# Questions at the interface: a minibinder and a response regulator

The surface this minibinder covers has an exposed stretch of backbone that can pair with a strand and, beside it, a hydrophobic patch edged with acidic side chains. It belongs to a response regulator receiver domain protein.

Target sequence: MFRKVLIAEDQESANISVRKTLADLGIQHTDYVYYCDDALTRIEKALKADQPYDLLITDLSFEEDQYRQRLPNGDDLIRAVKQEQPTIKIVVFSAEDKSQVIDTLFEDLSIDAYVRKARNDAQYLKEAINTICQNRKYRSPNLKPIVKERNSYEFADFDITIISLLSQGVLQKDIPFHLQQRNIKPSGLSSVEKRLNHMKESLDFTKNEQLIAFCKDIGII

Starting binder: GSRPRWVFVRLRRPKSAEEFERQVEQVYEVALEYRRKGQSVRQRIFLLRFYIGKIRRMARKYPDDPEIQRVARKYLRKLRRLLREDEALQ

The structures and all changes in binding are computed by a model, not measured.

The binder has 90 residues, so higher numbers always belong to the target; lower-numbered target residues are marked as such. Each variant is made from the best design so far, the incumbent, and compared with it.

## 1. What does Trp6Leu/Val24Leu/Lys54Gln do?

Trp6, in the binder's opening loop, rests on target Ile218 and Ile220. Lys54 in helix 2 forms a salt bridge with target Asp204, while Val24 in helix 1 has no steady partner.

The variant comes out behind in the prediction and is dropped. The model cannot place it reliably, so its contacts are unknown. Losing both an aromatic ring and a charge pair may be the cause.

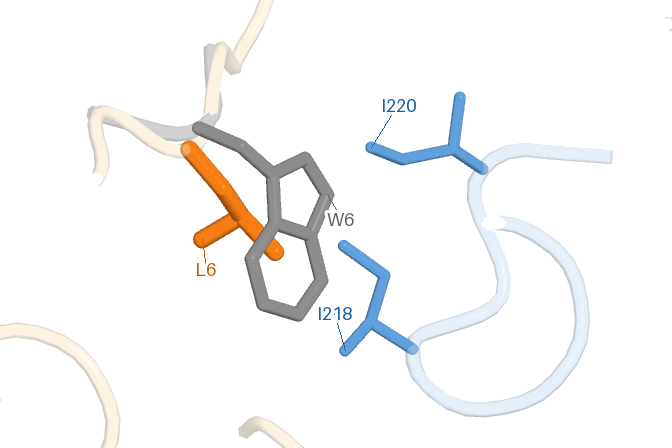
Trp6Leu laid onto the earlier pose, with the old side chain in gray, the new one in orange and target Ile218 and Ile220 in blue. In every panel, a dashed line is a polar contact in that particular model; a bond that most other predictions lack is treated as absent in the text.

## 2. How does Ser2Gly fare?

Ser2 lies near the binder's N-terminus and makes no lasting contact with the target.

This swap outperforms the start in silico by a wide margin and becomes the incumbent. Gly2 has no steady contact either, but Trp6 gains a backbone hydrogen bond with target Phe155, while Phe8, Leu47 and Phe50 lose some packing. Glycine's flexibility may let the neighboring backbone pair more fully with the target.

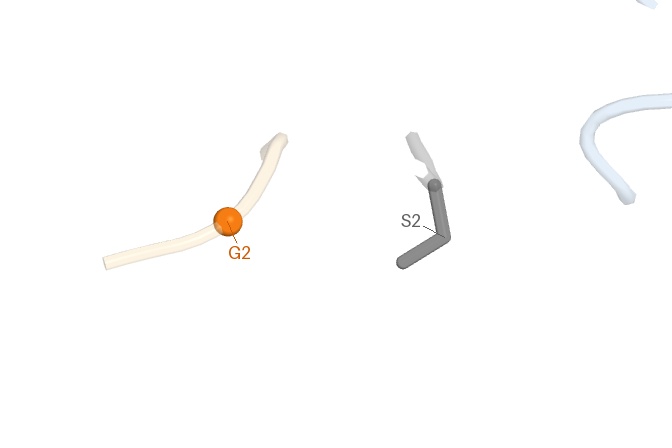
Ser2Gly, with the old binder laid onto the new pose and no target residue near enough to draw.

## 3. What follows from Trp6Ile/Glu33His/Arg77Trp?

Trp6 now bonds to the backbone of target Phe155 and touches Ile218 and Ile220. Glu33 in helix 1 and Arg77 in helix 3 have no regular target partners.

In the prediction, the variant comes out far behind. The binder shifts, and Ile6 only grazes target Tyr153 and Glu154. His33 bonds to target Asp103 and touches Ile146, while Trp77 finds no partner. Lost anchoring at position 6 is a plausible cause, though the swaps cannot be separated.

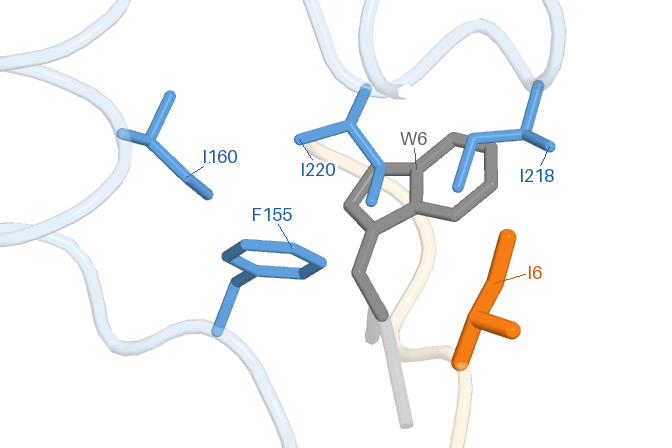
Trp6Ile with target Phe155, Ile160, Ile218 and Ile220.

## 4. What about Trp6Ile/Glu33Leu/Arg81Glu?

Trp6 again starts against target Phe155, Ile218 and Ile220. Neither Glu33 nor helix 3's Arg81 steadily touches the target.

The combination underperforms in silico, and the incumbent stays. In a shifted pose, Leu33 meets target Gln100 and Val101, Glu81 is unengaged, and Ile6 makes only glancing contacts. Isoleucine may be too small to stand in for the tryptophan ring.

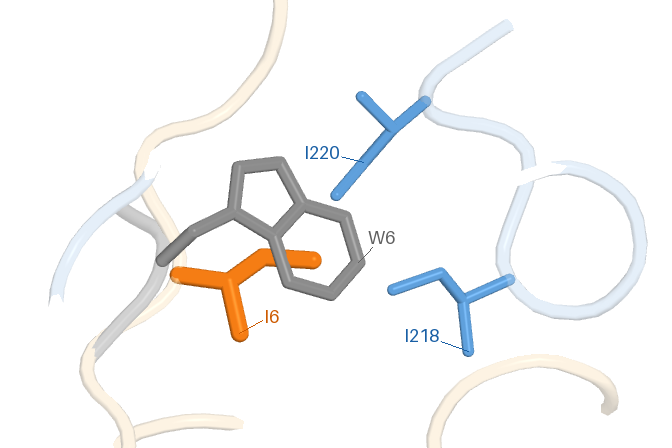
Trp6Ile near target Ile218 and Ile220, with the old binder laid onto the new pose.

## 5. Where does Tyr34Trp/Gln39His/Arg57Lys land?

Tyr34 in helix 1, Gln39 in the following loop and Arg57 in helix 2 all lack steady target contacts.

The variant comes out ahead in the prediction, and all three swaps are carried forward. Trp34 reaches target Ile218, which Trp6 and Gln43 stop packing against; His39 and Lys57 remain unengaged. The larger ring may cover this part of the hydrophobic patch better, although its effect is not isolated.

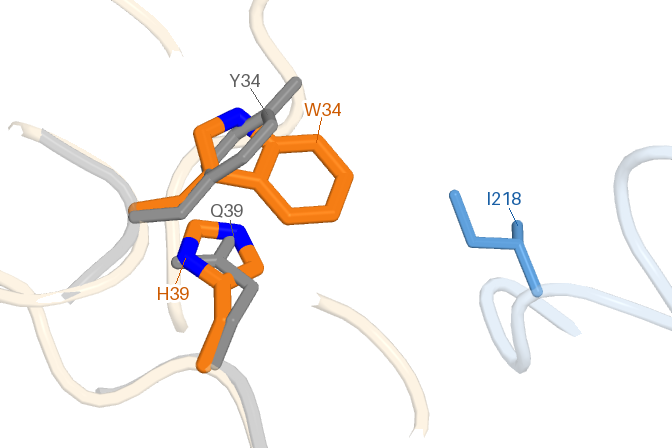
Tyr34Trp and Gln39His with target Ile218, the old binder laid onto the new pose.

## 6. What happens with Glu29Arg/Arg42Gly/Phe50Asn?

Glu29 in helix 1 hydrogen-bonds to target Gln100. In helix 2, Arg42 bonds to the backbone of target Asp217, and Phe50 lies against Leu203 and Phe214.

This set underperforms heavily in silico and is discarded. The binder moves, with Arg29 pairing with target Asp103, Asn50 bonding to the Asp217 backbone and Gly42 losing contact. A polar residue probably suits Phe50's hydrophobic site poorly, and glycine may also loosen the helix.

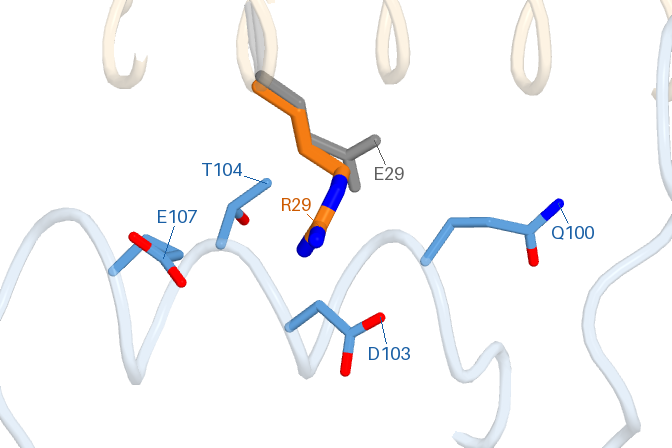
Glu29Arg with target Gln100, Asp103, Thr104 and Glu107, the old binder laid onto the new pose.

## 7. How does Glu29Gln/Val30Leu/Phe46Thr compare?

Glu29 contacts target Gln100, while its neighbor Val30 has no steady partner. Phe46 in helix 2 covers target Phe214, Asp217 and Ile218.

The variant outperforms the incumbent in silico and replaces it. Gln29 rests on target Thr104, Leu30 stays unengaged, and Thr46 keeps Asp217 and Ile218. Phe8 regains target Ile218, and Phe50 regains Phe205. A smaller residue at 46 may let those rings settle, but any of the swaps could contribute.

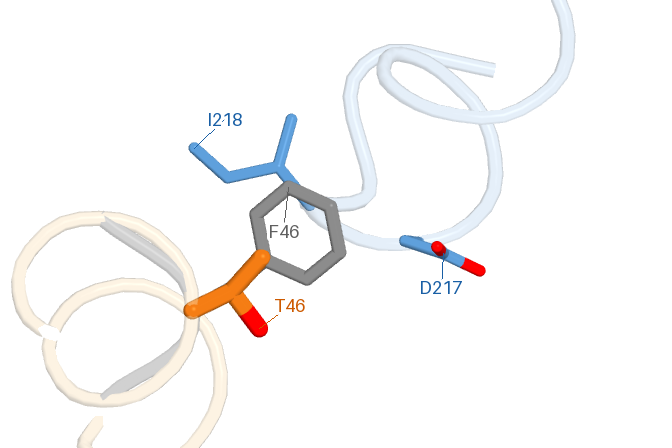
Phe46Thr with target Asp217 and Ile218, the old binder laid onto the new pose.

## 8. What is the effect of Val9Ser?

Val9, in the binder's strand, only brushes target Asn151, Ser152 and Ser202.

The swap comes out far behind in the prediction and is not kept. No dependable pose emerges, and valine's light contacts do not explain so large a loss. Its hydrophobic, β-branched side chain may hold the strand in shape for pairing.

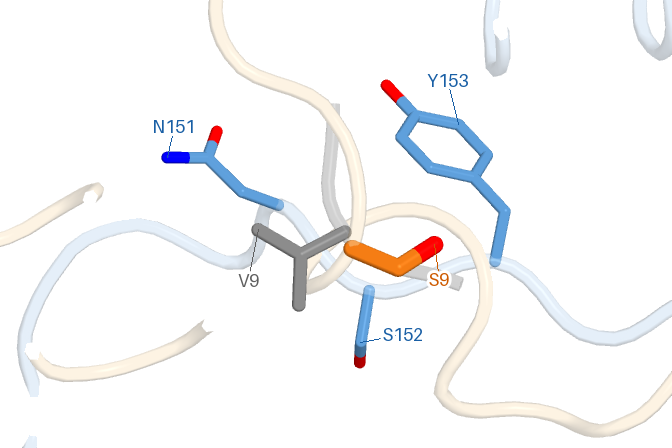
Val9Ser laid onto the earlier pose, beside target Asn151, Ser152 and Tyr153.

## 9. What does Leu32Tyr do?

Leu32 in helix 1 sits just within reach of target Arg79 and Asp108.

The two designs come out about level in the prediction, so leucine stays. Tyr32 makes no stable contact, suggesting that neither side chain adds much here.

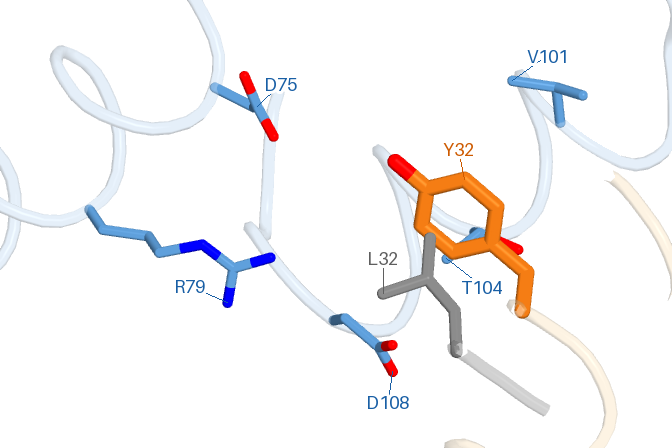
Leu32Tyr with target Asp75, Arg79, Val101, Thr104 and Asp108.

## 10. How does Arg35Asp/Lys54Tyr/Lys74Tyr fare?

Arg35 in helix 1 lies near the like charge of target Arg79. Lys54 pairs with target Asp204 and bonds to the Leu203 backbone, while Lys74 in helix 3 has no steady partner.

In silico, the variant underperforms by a large margin and is set aside. Asp35 and Tyr74 find no partners, and Tyr54 merely leans on Asp204. The pose shifts, breaking Trp6's backbone bond to target Phe155. Losing Lys54's polar contacts probably accounts for part of the drop.

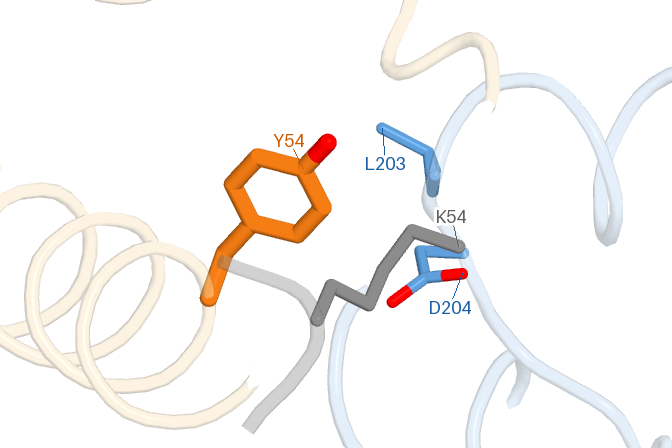
Lys54Tyr beside target Leu203 and Asp204.

## 11. What follows from Val9Met/Arg10Gln/Leu32Phe?

Val9 and Leu32 touch the target only lightly. Arg10, just past the strand, pairs backbones with target Asn151, bonds to the Glu201 backbone and lies along Tyr153, Glu201 and Ser202.

The incumbent holds, as this variant comes out far behind in the prediction. Gln10 keeps the hydrogen bonds but loses packing on Tyr153 and Glu201. Met9 touches Asn151, Phe32 is unengaged, and Trp34 leaves target Ile218. The cost could lie in lost reach and charge at 10, lost β-branching at 9, or both.

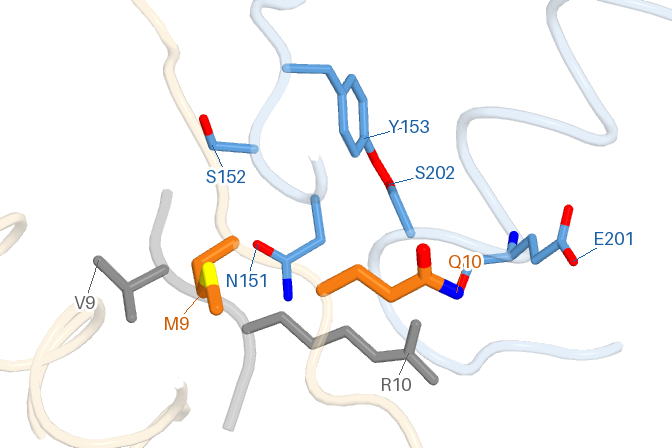
Arg10Gln and Val9Met with target Asn151, Ser152, Tyr153, Glu201 and Ser202.

## 12. What about Arg10Asp/Arg77Pro/Glu85Arg?

Arg10 spans target Asn151, Tyr153, Glu201 and Ser202. In helix 3, Arg77 now forms a salt bridge with target Glu64, as does Glu85 with target Arg79.

The variant underperforms sharply in silico and is dropped. Both bridges vanish and the binder shifts, with Asp10 retaining only Asn151 and Ser202. Aspartate may be unwelcome near acidic Glu201, and proline could distort helix 3.

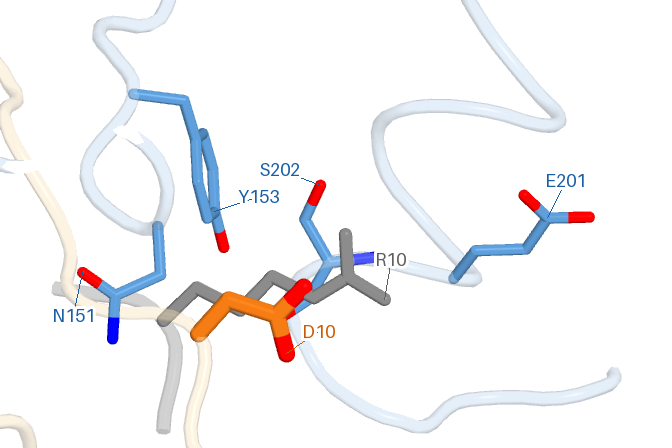
Arg10Asp with target Asn151, Tyr153, Glu201 and Ser202.

## 13. Where does Arg77Val land?

This swap changes only Arg77, the salt-bridge partner of target Glu64.

The result is roughly a tie in silico, and arginine is retained. Val77 has no steady target contact, so the bridge appears dispensable, perhaps because water competes well for both charges.

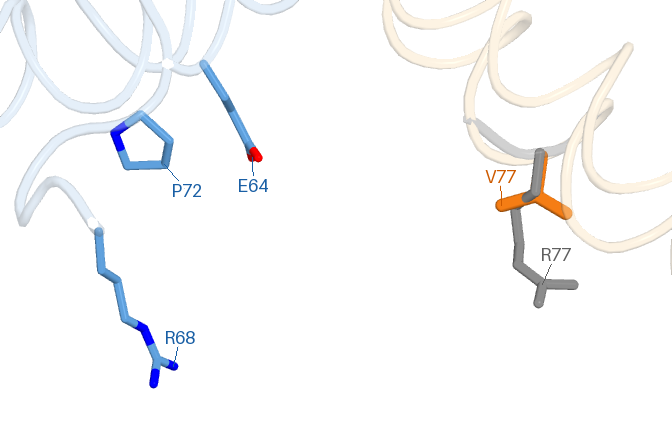
Arg77Val with target Glu64, Arg68 and Pro72.

## 14. What happens with Trp6Leu/Ser40Thr/Thr46Val?

Trp6 pairs backbones with target Phe155 and now rests on Gly219 and Ile220. Loop residue Ser40 is unengaged, and Thr46 touches target Asp217 and Ile218.

The prediction puts this variant behind the incumbent. Leu6 keeps the backbone bond and contacts target Phe155, Ile160 and Ile220, while Thr40 and Val46 behave like their predecessors. However, Phe8 loses Ile218 and Ile220, and Leu47 loses Ile218, suggesting a looser fit across the patch.

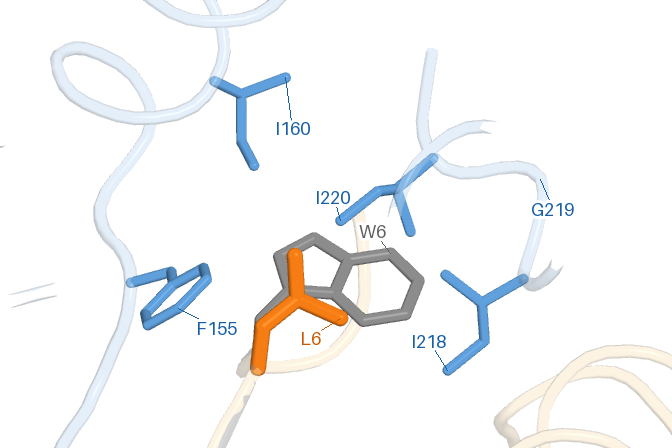
Trp6Leu with target Phe155, Ile160, Ile218, Gly219 and Ile220.

## 15. What is the effect of Lys54Gln alone?

Lys54 offers a hydrogen bond to the backbone of target Leu203 and a salt bridge to Asp204.

Glutamine underperforms in silico, so lysine stays. Gln54 preserves the hydrogen bond but not the bridge, and Lys57 pairs with Asp204 instead. Since that does not make up the loss, the positive charge seems best placed at 54.

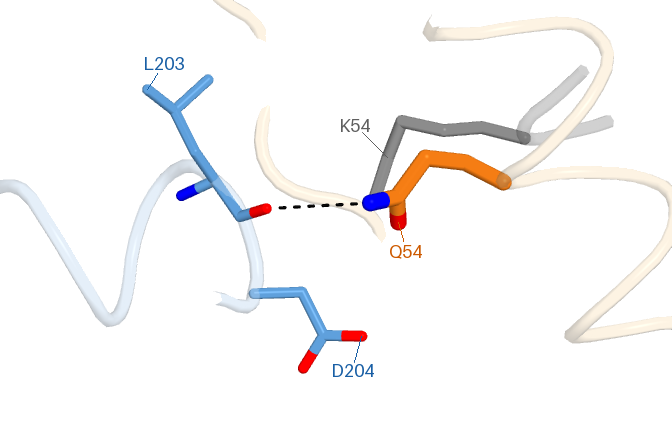
Lys54Gln beside target Leu203 and Asp204.

## 16. How does Val7Thr/Arg10Lys/Gln29Arg compare?

Val7 in the strand touches target Glu154, and Gln29 touches Thr104. Arg10 engages target Asn151, Tyr153, Glu201 and Ser202.

Neither design comes out clearly ahead in the prediction, and the incumbent remains. Thr7 keeps Glu154, while Lys10 preserves most of arginine's contacts and adds a bridge to target Asp204. Arg29 pairs with target Asp103 and Glu107. Contacts lost by Arg5, Arg12 and Phe50 may offset these additions.

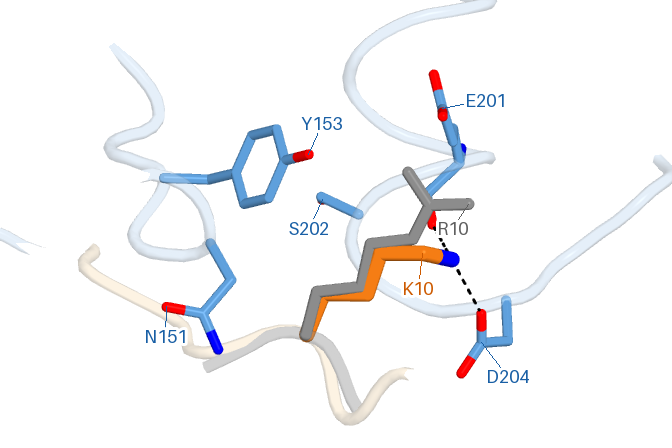
Arg10Lys with target Asn151, Tyr153, Glu201, Ser202 and Asp204.

## 17. What does Trp6Leu/Arg12Val/Leu32Arg do?

Trp6 holds target Phe155, Gly219 and Ile220. Loop residue Arg12 hydrogen-bonds to target Asn151 and Tyr153, and Leu32 skims target Arg79 and Asp108.

This variant comes out far behind in the prediction and is discarded. Arg32 pairs with target Asp75 in a shifted pose, but Leu6 makes only faint contacts and Val12 no steady ones. Loosening both ends of the strand probably outweighs the new bridge.

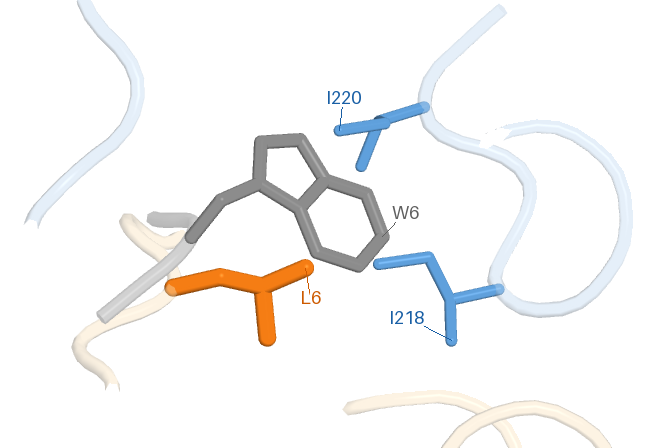
Trp6Leu near target Ile218 and Ile220, with the old binder laid onto the new pose.

## Which design is best overall?

Variant 7 comes out far ahead of the start in the prediction. It carries Ser2Gly/Glu29Gln/Val30Leu/Tyr34Trp/Gln39His/Phe46Thr/Arg57Lys, and the model is confident of its interface.

Final binder: GGRPRWVFVRLRRPKSAEEFERQVEQVYQLALEWRRKGHSVRQRITLLRFYIGKIRKMARKYPDDPEIQRVARKYLRKLRRLLREDEALQ

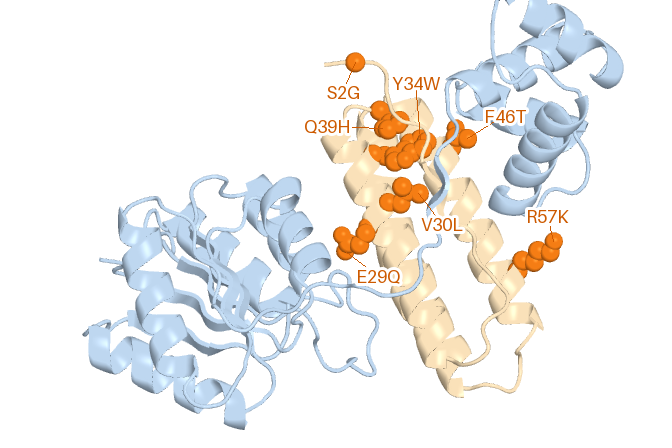
The final complex, with the target pale blue, the binder pale orange and side chains that differ from the start as orange spheres.

## What does this target want from a binder?

The predictions favor backbone pairing of binder positions 6, 8 and 10 with target Phe155, Tyr153 and Asn151. Single swaps support flexible glycine at 2 and strand-forming valine at 9 over serine. Tryptophan at 6 and a long, positive side chain at 10 also appear preferred, though both were changed only alongside other residues.

Over the target's hydrophobic patch of Leu203, Phe205, Phe214, Ile218 and Ile220, the favored design places aromatic Phe8, Trp34 and Phe50, with Leu47 and a small Thr46 alongside. At the rim, the predictions favor lysine at 54, facing target Asp204.

The changes to avoid, judging mostly from combined swaps, are shrinking Trp6, removing the positive charge at 10 or 54, and putting small polar residues at 9 or 50. Outlying salt bridges seem to count for less: the one at 77 can go with little predicted change, and new ones at 29 or 32 never put a variant ahead.